# Side-chain swaps in a minibinder against a Thauera OmpR/PhoB-type domain

The target is an OmpR/PhoB-type domain-containing protein from Thauera.

Target sequence: MSFHLDLNTSTLSSSDGRNLKLPCEEALLLGQLARAPHTEFSSLALVAIVAPLGEDPELSRMHAHLYRLRQKLVALDRRMVIAPGQRLTYFYAGPAIHVTASCVGT

Starting binder: MSEEEKYREMAEFFEERGGGDEELYKEFKEEAERRGLKSLEDAHDLAMEVLRKNGLSPAENLDKVMMLAFKYMVYRRARQ

Structure prediction before any mutation:
């Protein structure tokens, strides 16, 4: 099973034909996490990823996005895991996701 | 929105999604109080520790990790 995230369309797809449209925040978070799997990202770094979208970049809002993303990933494949690390860090620990194209603009 | 209101919103969000576990939270809260934990980072670390102690993988139970940590932060803010 292979997975592809297209940041131009915010669409996560699987080789078995399933497609999942993600909100921009979730797509940006997944793009960052999946590009460097098993790399722990601080919550501040993750907040910075969603901040350019013009929303109030609060730690709790970022965590809501992360949780919603995680729920959708697990529904797609239970091995698609965003795991917690020490000191409020998170990392992608699932099957490889091929990420293409640029993020949402300012 | 105040920091307390943001934590409460998150705790309610996770509770509505079935992330609550009263026995697990009771164990977590008792240890967090004993250690005097004050920050979300410390609560998050302890939540992972408590899950592992109970045979639960934090990676598979991220919802519980977040629920324990945010619910505790709401409790902490209420005591101030």
């Amino acid at each position: 099973m292979s997975f592809h995230l297209d940041l131009n369309t915010s669409t996560l797809s699987s080789s078995d034909g399933r497609n999942l449209k993600l909100p921009c925040e979730e797509a940006l978070l997944l793009g960052q996490l999946a590009r460097a799997p098993h790399t722990e990202f601080s919550s501040l770094a993750l907040v910075a990823i969603v901040a350019p979208l013009g929303e109030d970049p609060e730690l709790s809002r970022m965590h809501a996005h992360l949780y919603r993303l995680r729920q959708k990933l697990v529904a797609l494949d239970r091995r698609m895991v965003i795991a917690p690390g020490q000191r409020l860090t998170y990392f992608y620990a699932g099957p490889a996701i091929h990420v293409t194209a640029s993020c949402v603009g300012t | 929105m105040s920091e307390e209101e943001k934590y409460r919103e998150m705790a309610e969000f996770f509770e509505e999604r079935g992330g609550g576990d009263e026995e697990l939270y009771k164990e977590f809260k008792e240890e967090a109080e004993r250690r005097g934990l004050k920050s979300l980072e410390d609560a998050h670390d302890l939540a992972m520790e408590v899950l592992r102690k109970n045979g639960l993988s934090p990676a598979e139970n991220l919802d519980k990790v977040m629920m324990l940590a945010f619910k505790y932060m709401v409790y902490r803010r209420a005591r101030q």

All structures here are computed, and every statement about binding rests on a prediction rather than a measurement.

## Glu9Trp

Glu9Trp, in the binder's first helix, leaves predicted binding about the same. Glutamate forms a salt bridge with the target's Arg61, whereas tryptophan rests against the target's Ala64, so one contact may offset the other. The starting design remains the template, the best design so far, on which each mutant is built.

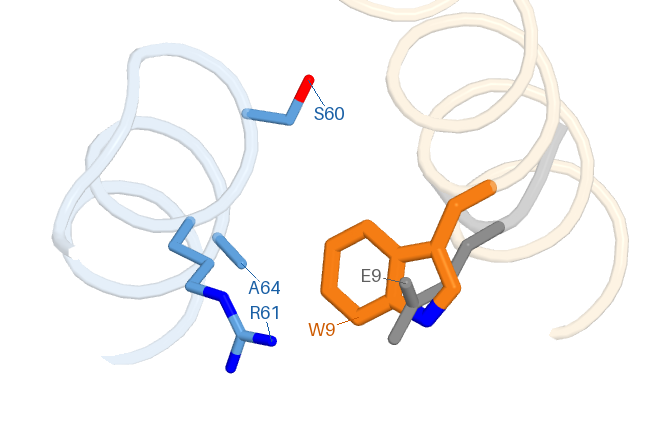
Glu9Trp near target Ser60, Arg61 and Ala64, with the old side chain gray, the new one orange and the target's residues blue. Here and below, any dashes link polar atoms that lie close in one sampled model; only those that persist from model to model count as bonds in the text.

## Glu9Leu

Predicted binding is essentially unchanged by Glu9Leu. Leucine gives up the salt bridge to target Arg61 and finds no lasting partner, suggesting that the bridge is dispensable. The template keeps Glu9.

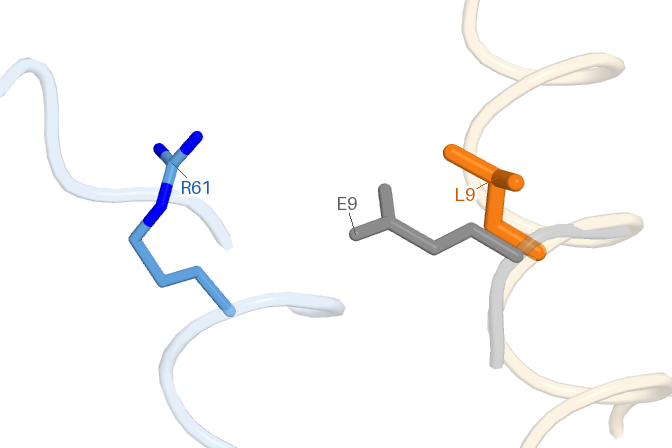
Glu9Leu beside target Arg61.

## Glu9Gln and His44Val

Together, Glu9Gln and His44Val are predicted to weaken binding sharply, and the mutant has no reliable docked position. In the template, His44 of the third helix lies against the target's Pro84, Leu88 and Tyr90 and hydrogen-bonds to that tyrosine, a bond valine cannot make. Given the tolerance of position 9, His44Val is the likelier cause, though it is not tested alone.

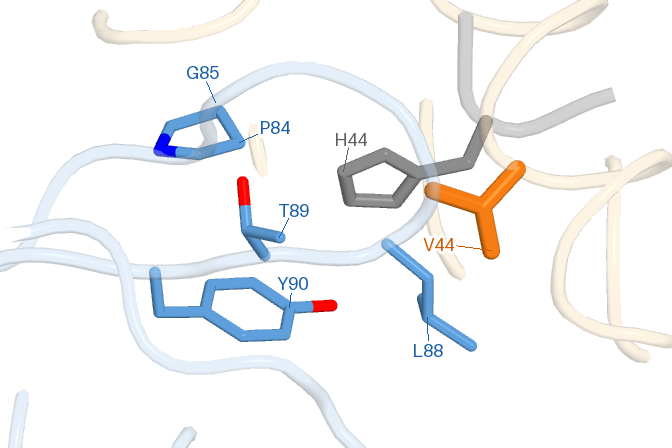
His44Val among target Pro84, Leu88 and Tyr90.

## His44Arg and Asp45Val

Pairing His44Arg with Asp45Val brings a large predicted loss of binding, with no dependable model of the complex. The binder's Asp45 normally holds target Arg87 through packing, a salt bridge and a hydrogen bond to its backbone. Valine lacks the carboxylate, and Arg44 adds positive charge nearby, so either swap could be responsible.

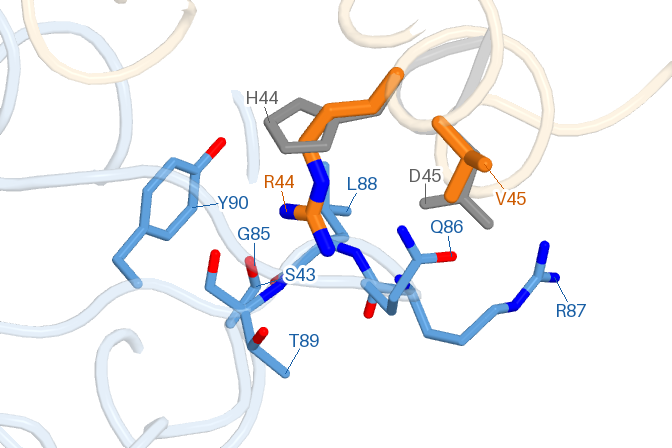
His44Arg and Asp45Val laid onto the earlier design's pose, near target Arg87, Leu88 and Tyr90.

## Glu41Lys

Glu41Lys is predicted to weaken binding greatly. The third-helix glutamate sits against Arg87 and Leu88 in a target loop. Lysine loses Leu88 and puts a positive charge next to Arg87, making repulsion a likely explanation. The template stays as it is.

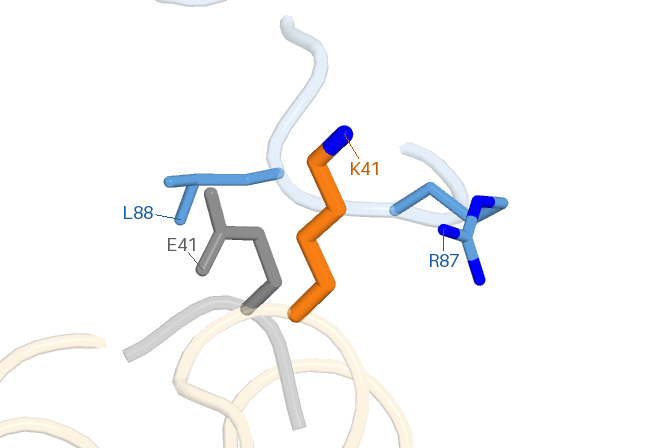
Glu41Lys beside target Arg87 and Leu88.

## Arg17Met

Arg17Met is predicted to strengthen binding. This first-helix arginine leans on the target's Tyr67 but lies close to the like charge of its Arg68. Methionine preserves the packing, and its backbone hydrogen-bonds to Tyr67, although binder His44 loses touch with target Pro84. Relief of charge repulsion probably helps. This mutant becomes the template.

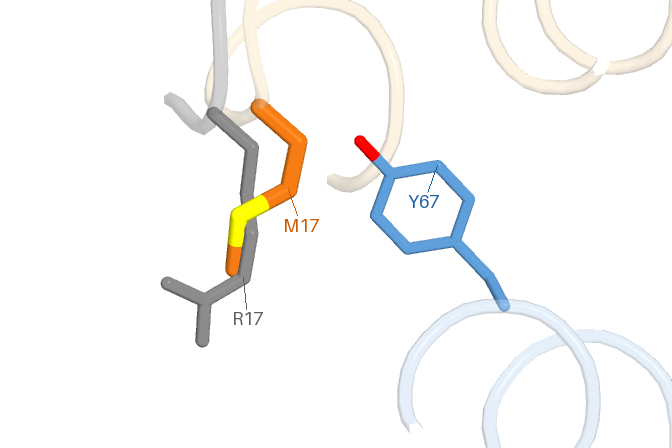
Arg17Met against target Tyr67.

## Leu62Gln

With Leu62Gln, in the fourth helix, predicted binding falls steeply. Leucine nestles among the target's Arg70, Pro84 and Tyr90. Glutamine gains hydrogen bonds to Arg70 and the backbone of target Ile82, but no longer reaches Tyr90. Binder His44 also parts from Tyr90, and binder Met48 from target Gly85. The new polar bonds apparently cannot replace a hydrophobic fit, so Leu62 stays.

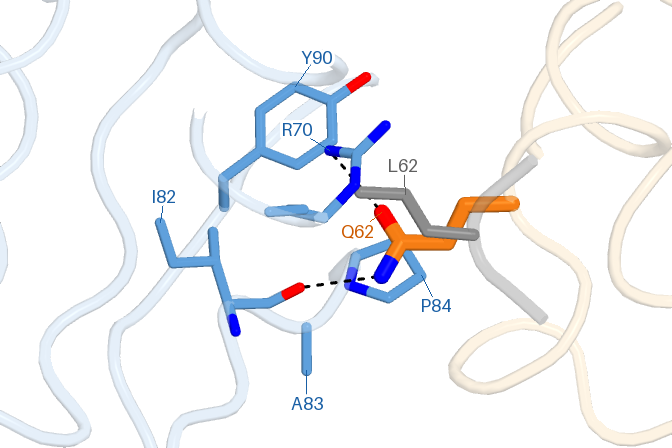
Leu62Gln among target Arg70, Ile82, Pro84 and Tyr90.

## Met10Tyr and Leu62Ile

The mutant combining Met10Tyr and Leu62Ile is predicted to bind far more weakly, and its placement is uncertain. The template's Met10, in the first helix, lies across target Ser60, His63 and Ala64, where a rigid ring may fit poorly. Isoleucine branches closer to the backbone than leucine and may fit differently against target Pro84 and Tyr90. The two effects cannot be separated.

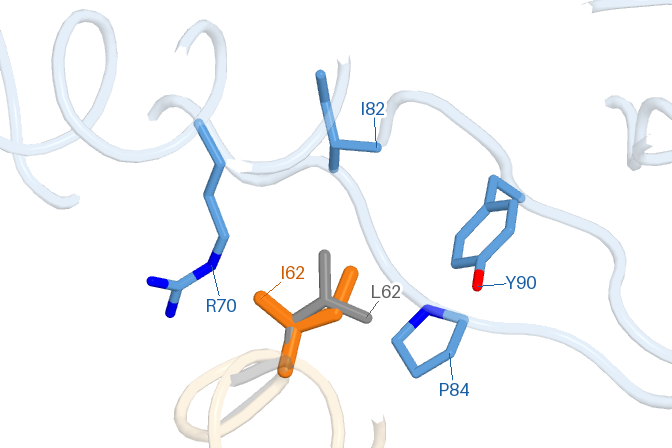
Leu62Ile near target Arg70, Pro84 and Tyr90.

## Asp63Asn

Predicted binding strengthens with Asp63Asn. Both side chains touch target Tyr67 from the fourth helix, and a neutral amide may be easier to shield from water than a carboxylate. Nearby, binder Leu62 takes up contact with Tyr67 as binder Met66 lets go, and a backbone hydrogen bond to target Arg70 passes from binder Glu60 to Ala59. Asn63 joins Met17 in the template.

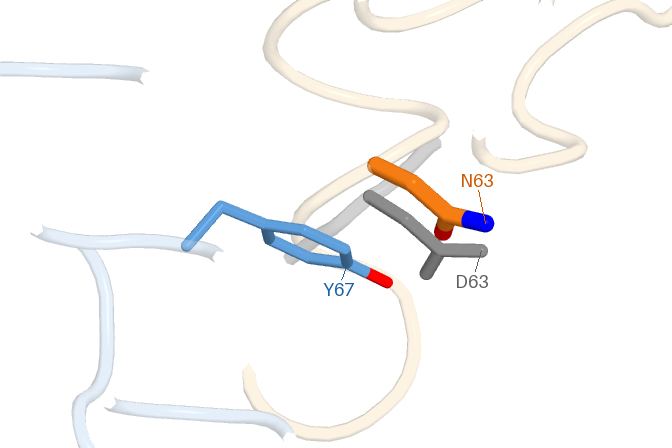
Asp63Asn against target Tyr67.

## Met10Leu and His44Met

Met10Leu with His44Met is predicted to weaken binding severely, leaving no convincing docked arrangement. In this template, Met10 touches target Ser60 and His63, while His44 touches target Pro84 and Leu88. Both replacements are hydrophobic, but that evidently does not guarantee a fit. Neither swap can be singled out, and neither is kept.

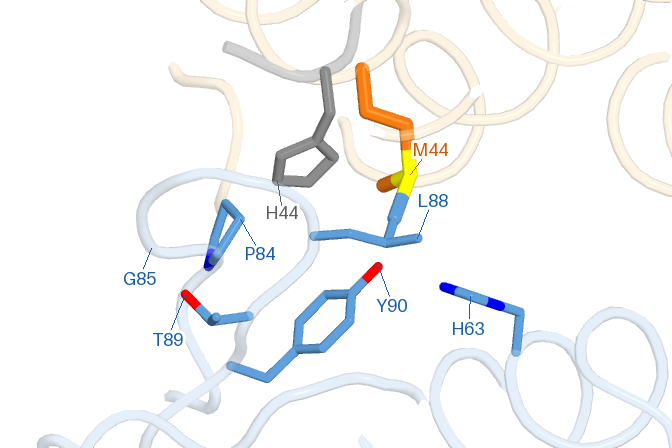
His44Met near target Pro84, Leu88 and Tyr90.

## Met10Arg and Phe28Leu

Met10Arg and Phe28Leu together are predicted to strengthen binding. Arginine trades methionine's packing for a hydrogen bond to the backbone of target Ser60, a loop residue that a long, flexible donor can reach. Position 28, in the second helix, has no persistent target contact before or after. Elsewhere, binder Phe14 gains contact with target His63, and binder Glu41 forms a salt bridge with target Arg87. The credit belongs to the pair, and both enter the template.

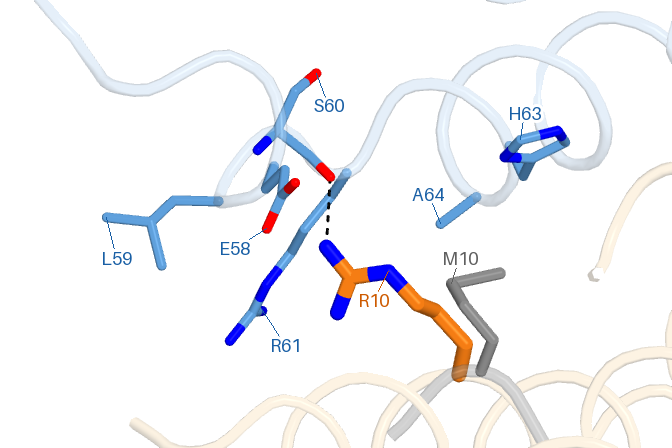
Met10Arg near target Ser60, His63 and Ala64.

## Phe13Asp

A large drop in predicted binding follows Phe13Asp. The first-helix phenylalanine covers Ala64, Tyr67 and Arg68 on a target helix, whereas aspartate offers only a salt bridge to Arg68. The binder's Glu9, Arg10 and Glu41 also lose their polar links to the target. Broad packing seems to matter more here than matching charge, and Phe13 remains.

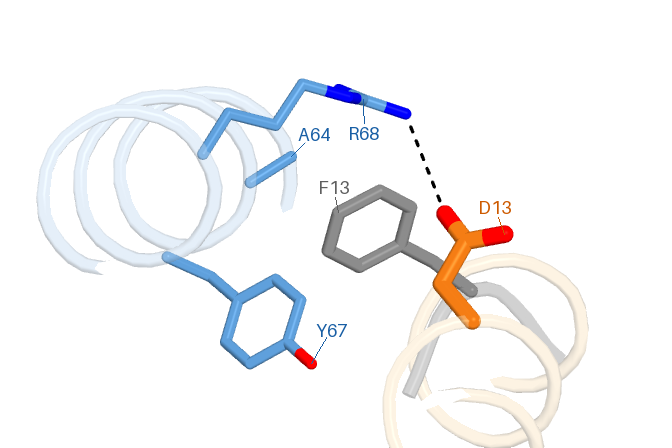
Phe13Asp facing target Ala64, Tyr67 and Arg68.

## Asp45Leu and Leu62Asp

Combining Asp45Leu and Leu62Asp is predicted to weaken binding drastically, and no trustworthy complex emerges. The first swap removes a charged partner of target Arg87. The second puts a charge where leucine fits among target Tyr67, Arg70, Pro84 and Tyr90. Either mismatch might suffice, and the template is unchanged.

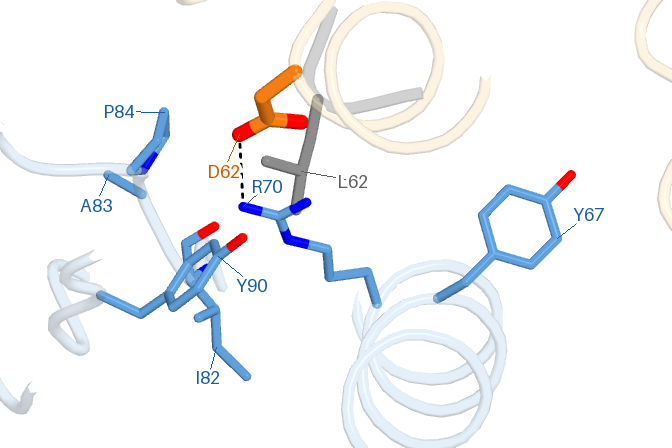
Leu62Asp among target Tyr67, Arg70, Pro84 and Tyr90.

## Glu60Tyr and Leu62Val

Much weaker binding is predicted for Glu60Tyr with Leu62Val, and the binder cannot be placed with confidence. Glu60, in a binder loop, only grazes target Arg70, while Leu62 is closely surrounded. The shorter valine may leave a gap, though the tyrosine could also contribute. Both swaps are dropped.

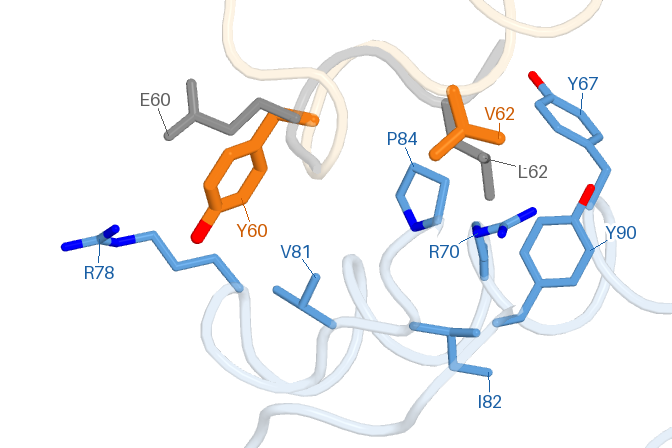
Leu62Val and Glu60Tyr near target Tyr67, Arg70, Pro84 and Tyr90.

## Asn63Trp

Asn63Trp is predicted to weaken binding by a wide margin. Tryptophan still meets target Tyr67, but binder Leu62 loses that contact, and binder Glu9 loses its bridge to target Arg61. The bulky ring may crowd its neighbour, although the contacts do not fully explain so large a change. The template retains Asn63.

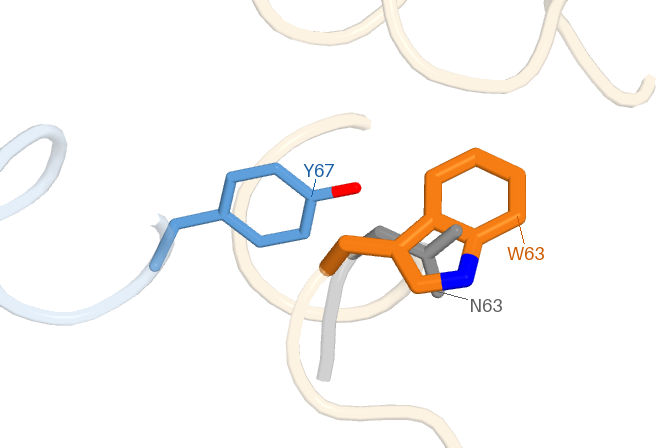
Asn63Trp against target Tyr67.

## Arg10Phe

Arg10Phe greatly weakens predicted binding. Phenylalanine lies against target Ser60, Arg61 and Ala64 but cannot make arginine's hydrogen bond to the Ser60 backbone. Despite gains elsewhere, binder Glu9 parts from target Arg61, Phe13 from Ala64, and Phe14 from His63. Since methionine also lacks that hydrogen bond, the rigid ring's disturbance of neighbouring residues may be part of the cost. Arg10 stays.

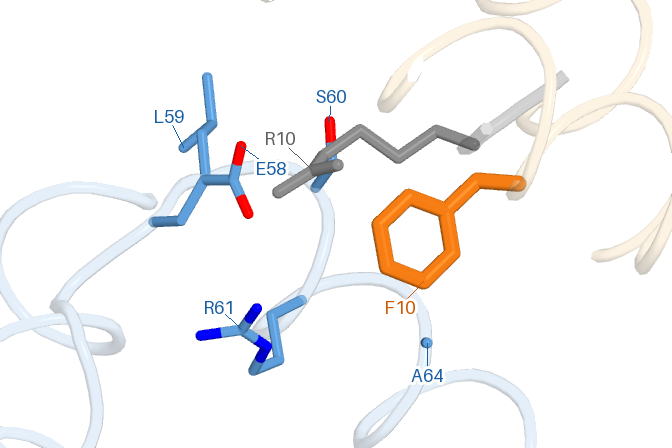
Arg10Phe near target Ser60, Arg61 and Ala64.

## The final design

The best design carries Met10Arg, Arg17Met, Phe28Leu and Asp63Asn. It is predicted to bind far more strongly than the starting design, with a confidently modelled interface.

Final binder: MSEEEKYRERAEFFEEMGGGDEELYKELKEEAERRGLKSLEDAHDLAMEVLRKNGLSPAENLNKVMMLAFKYMVYRRARQ

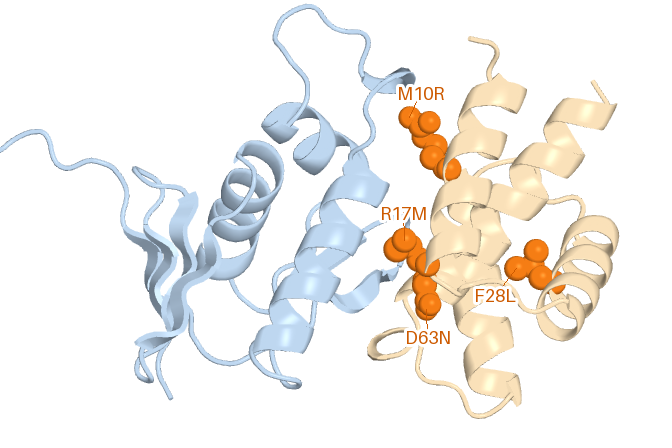
The final complex, with the target pale blue, the binder pale orange and side chains that differ from the start shown as orange spheres.

## What this target wants from a binder

The predictions favor uncharged packing around the target's Tyr67, supplied by the binder's Phe13, Phe14, Met17, Leu62 and Asn63. Position 13 does better with its aromatic ring than with aspartate, position 17 with methionine than with arginine, and position 63 with a small amide than with an acid or tryptophan. Leucine is the favored residue at 62, where it also meets target Arg70, Pro84 and Tyr90.

Around target Arg87, the models favor acidic partners, here the binder's Glu41, Asp42 and Asp45. Binder His44 packs against target Leu88 and hydrogen-bonds to Tyr90, and every mutant replacing it fares badly, though always alongside another swap. Near target Ser60, binder position 10 appears to suit a long, flexible side chain, with arginine favored in combination with Leu28. Position 9 tolerates change.

The predictions argue against positive charge beside target Arg68 or Arg87, bulky rings at binder positions 10 and 63, and trading the hydrophobic packing of binder Phe13 or Leu62 for polar bonds.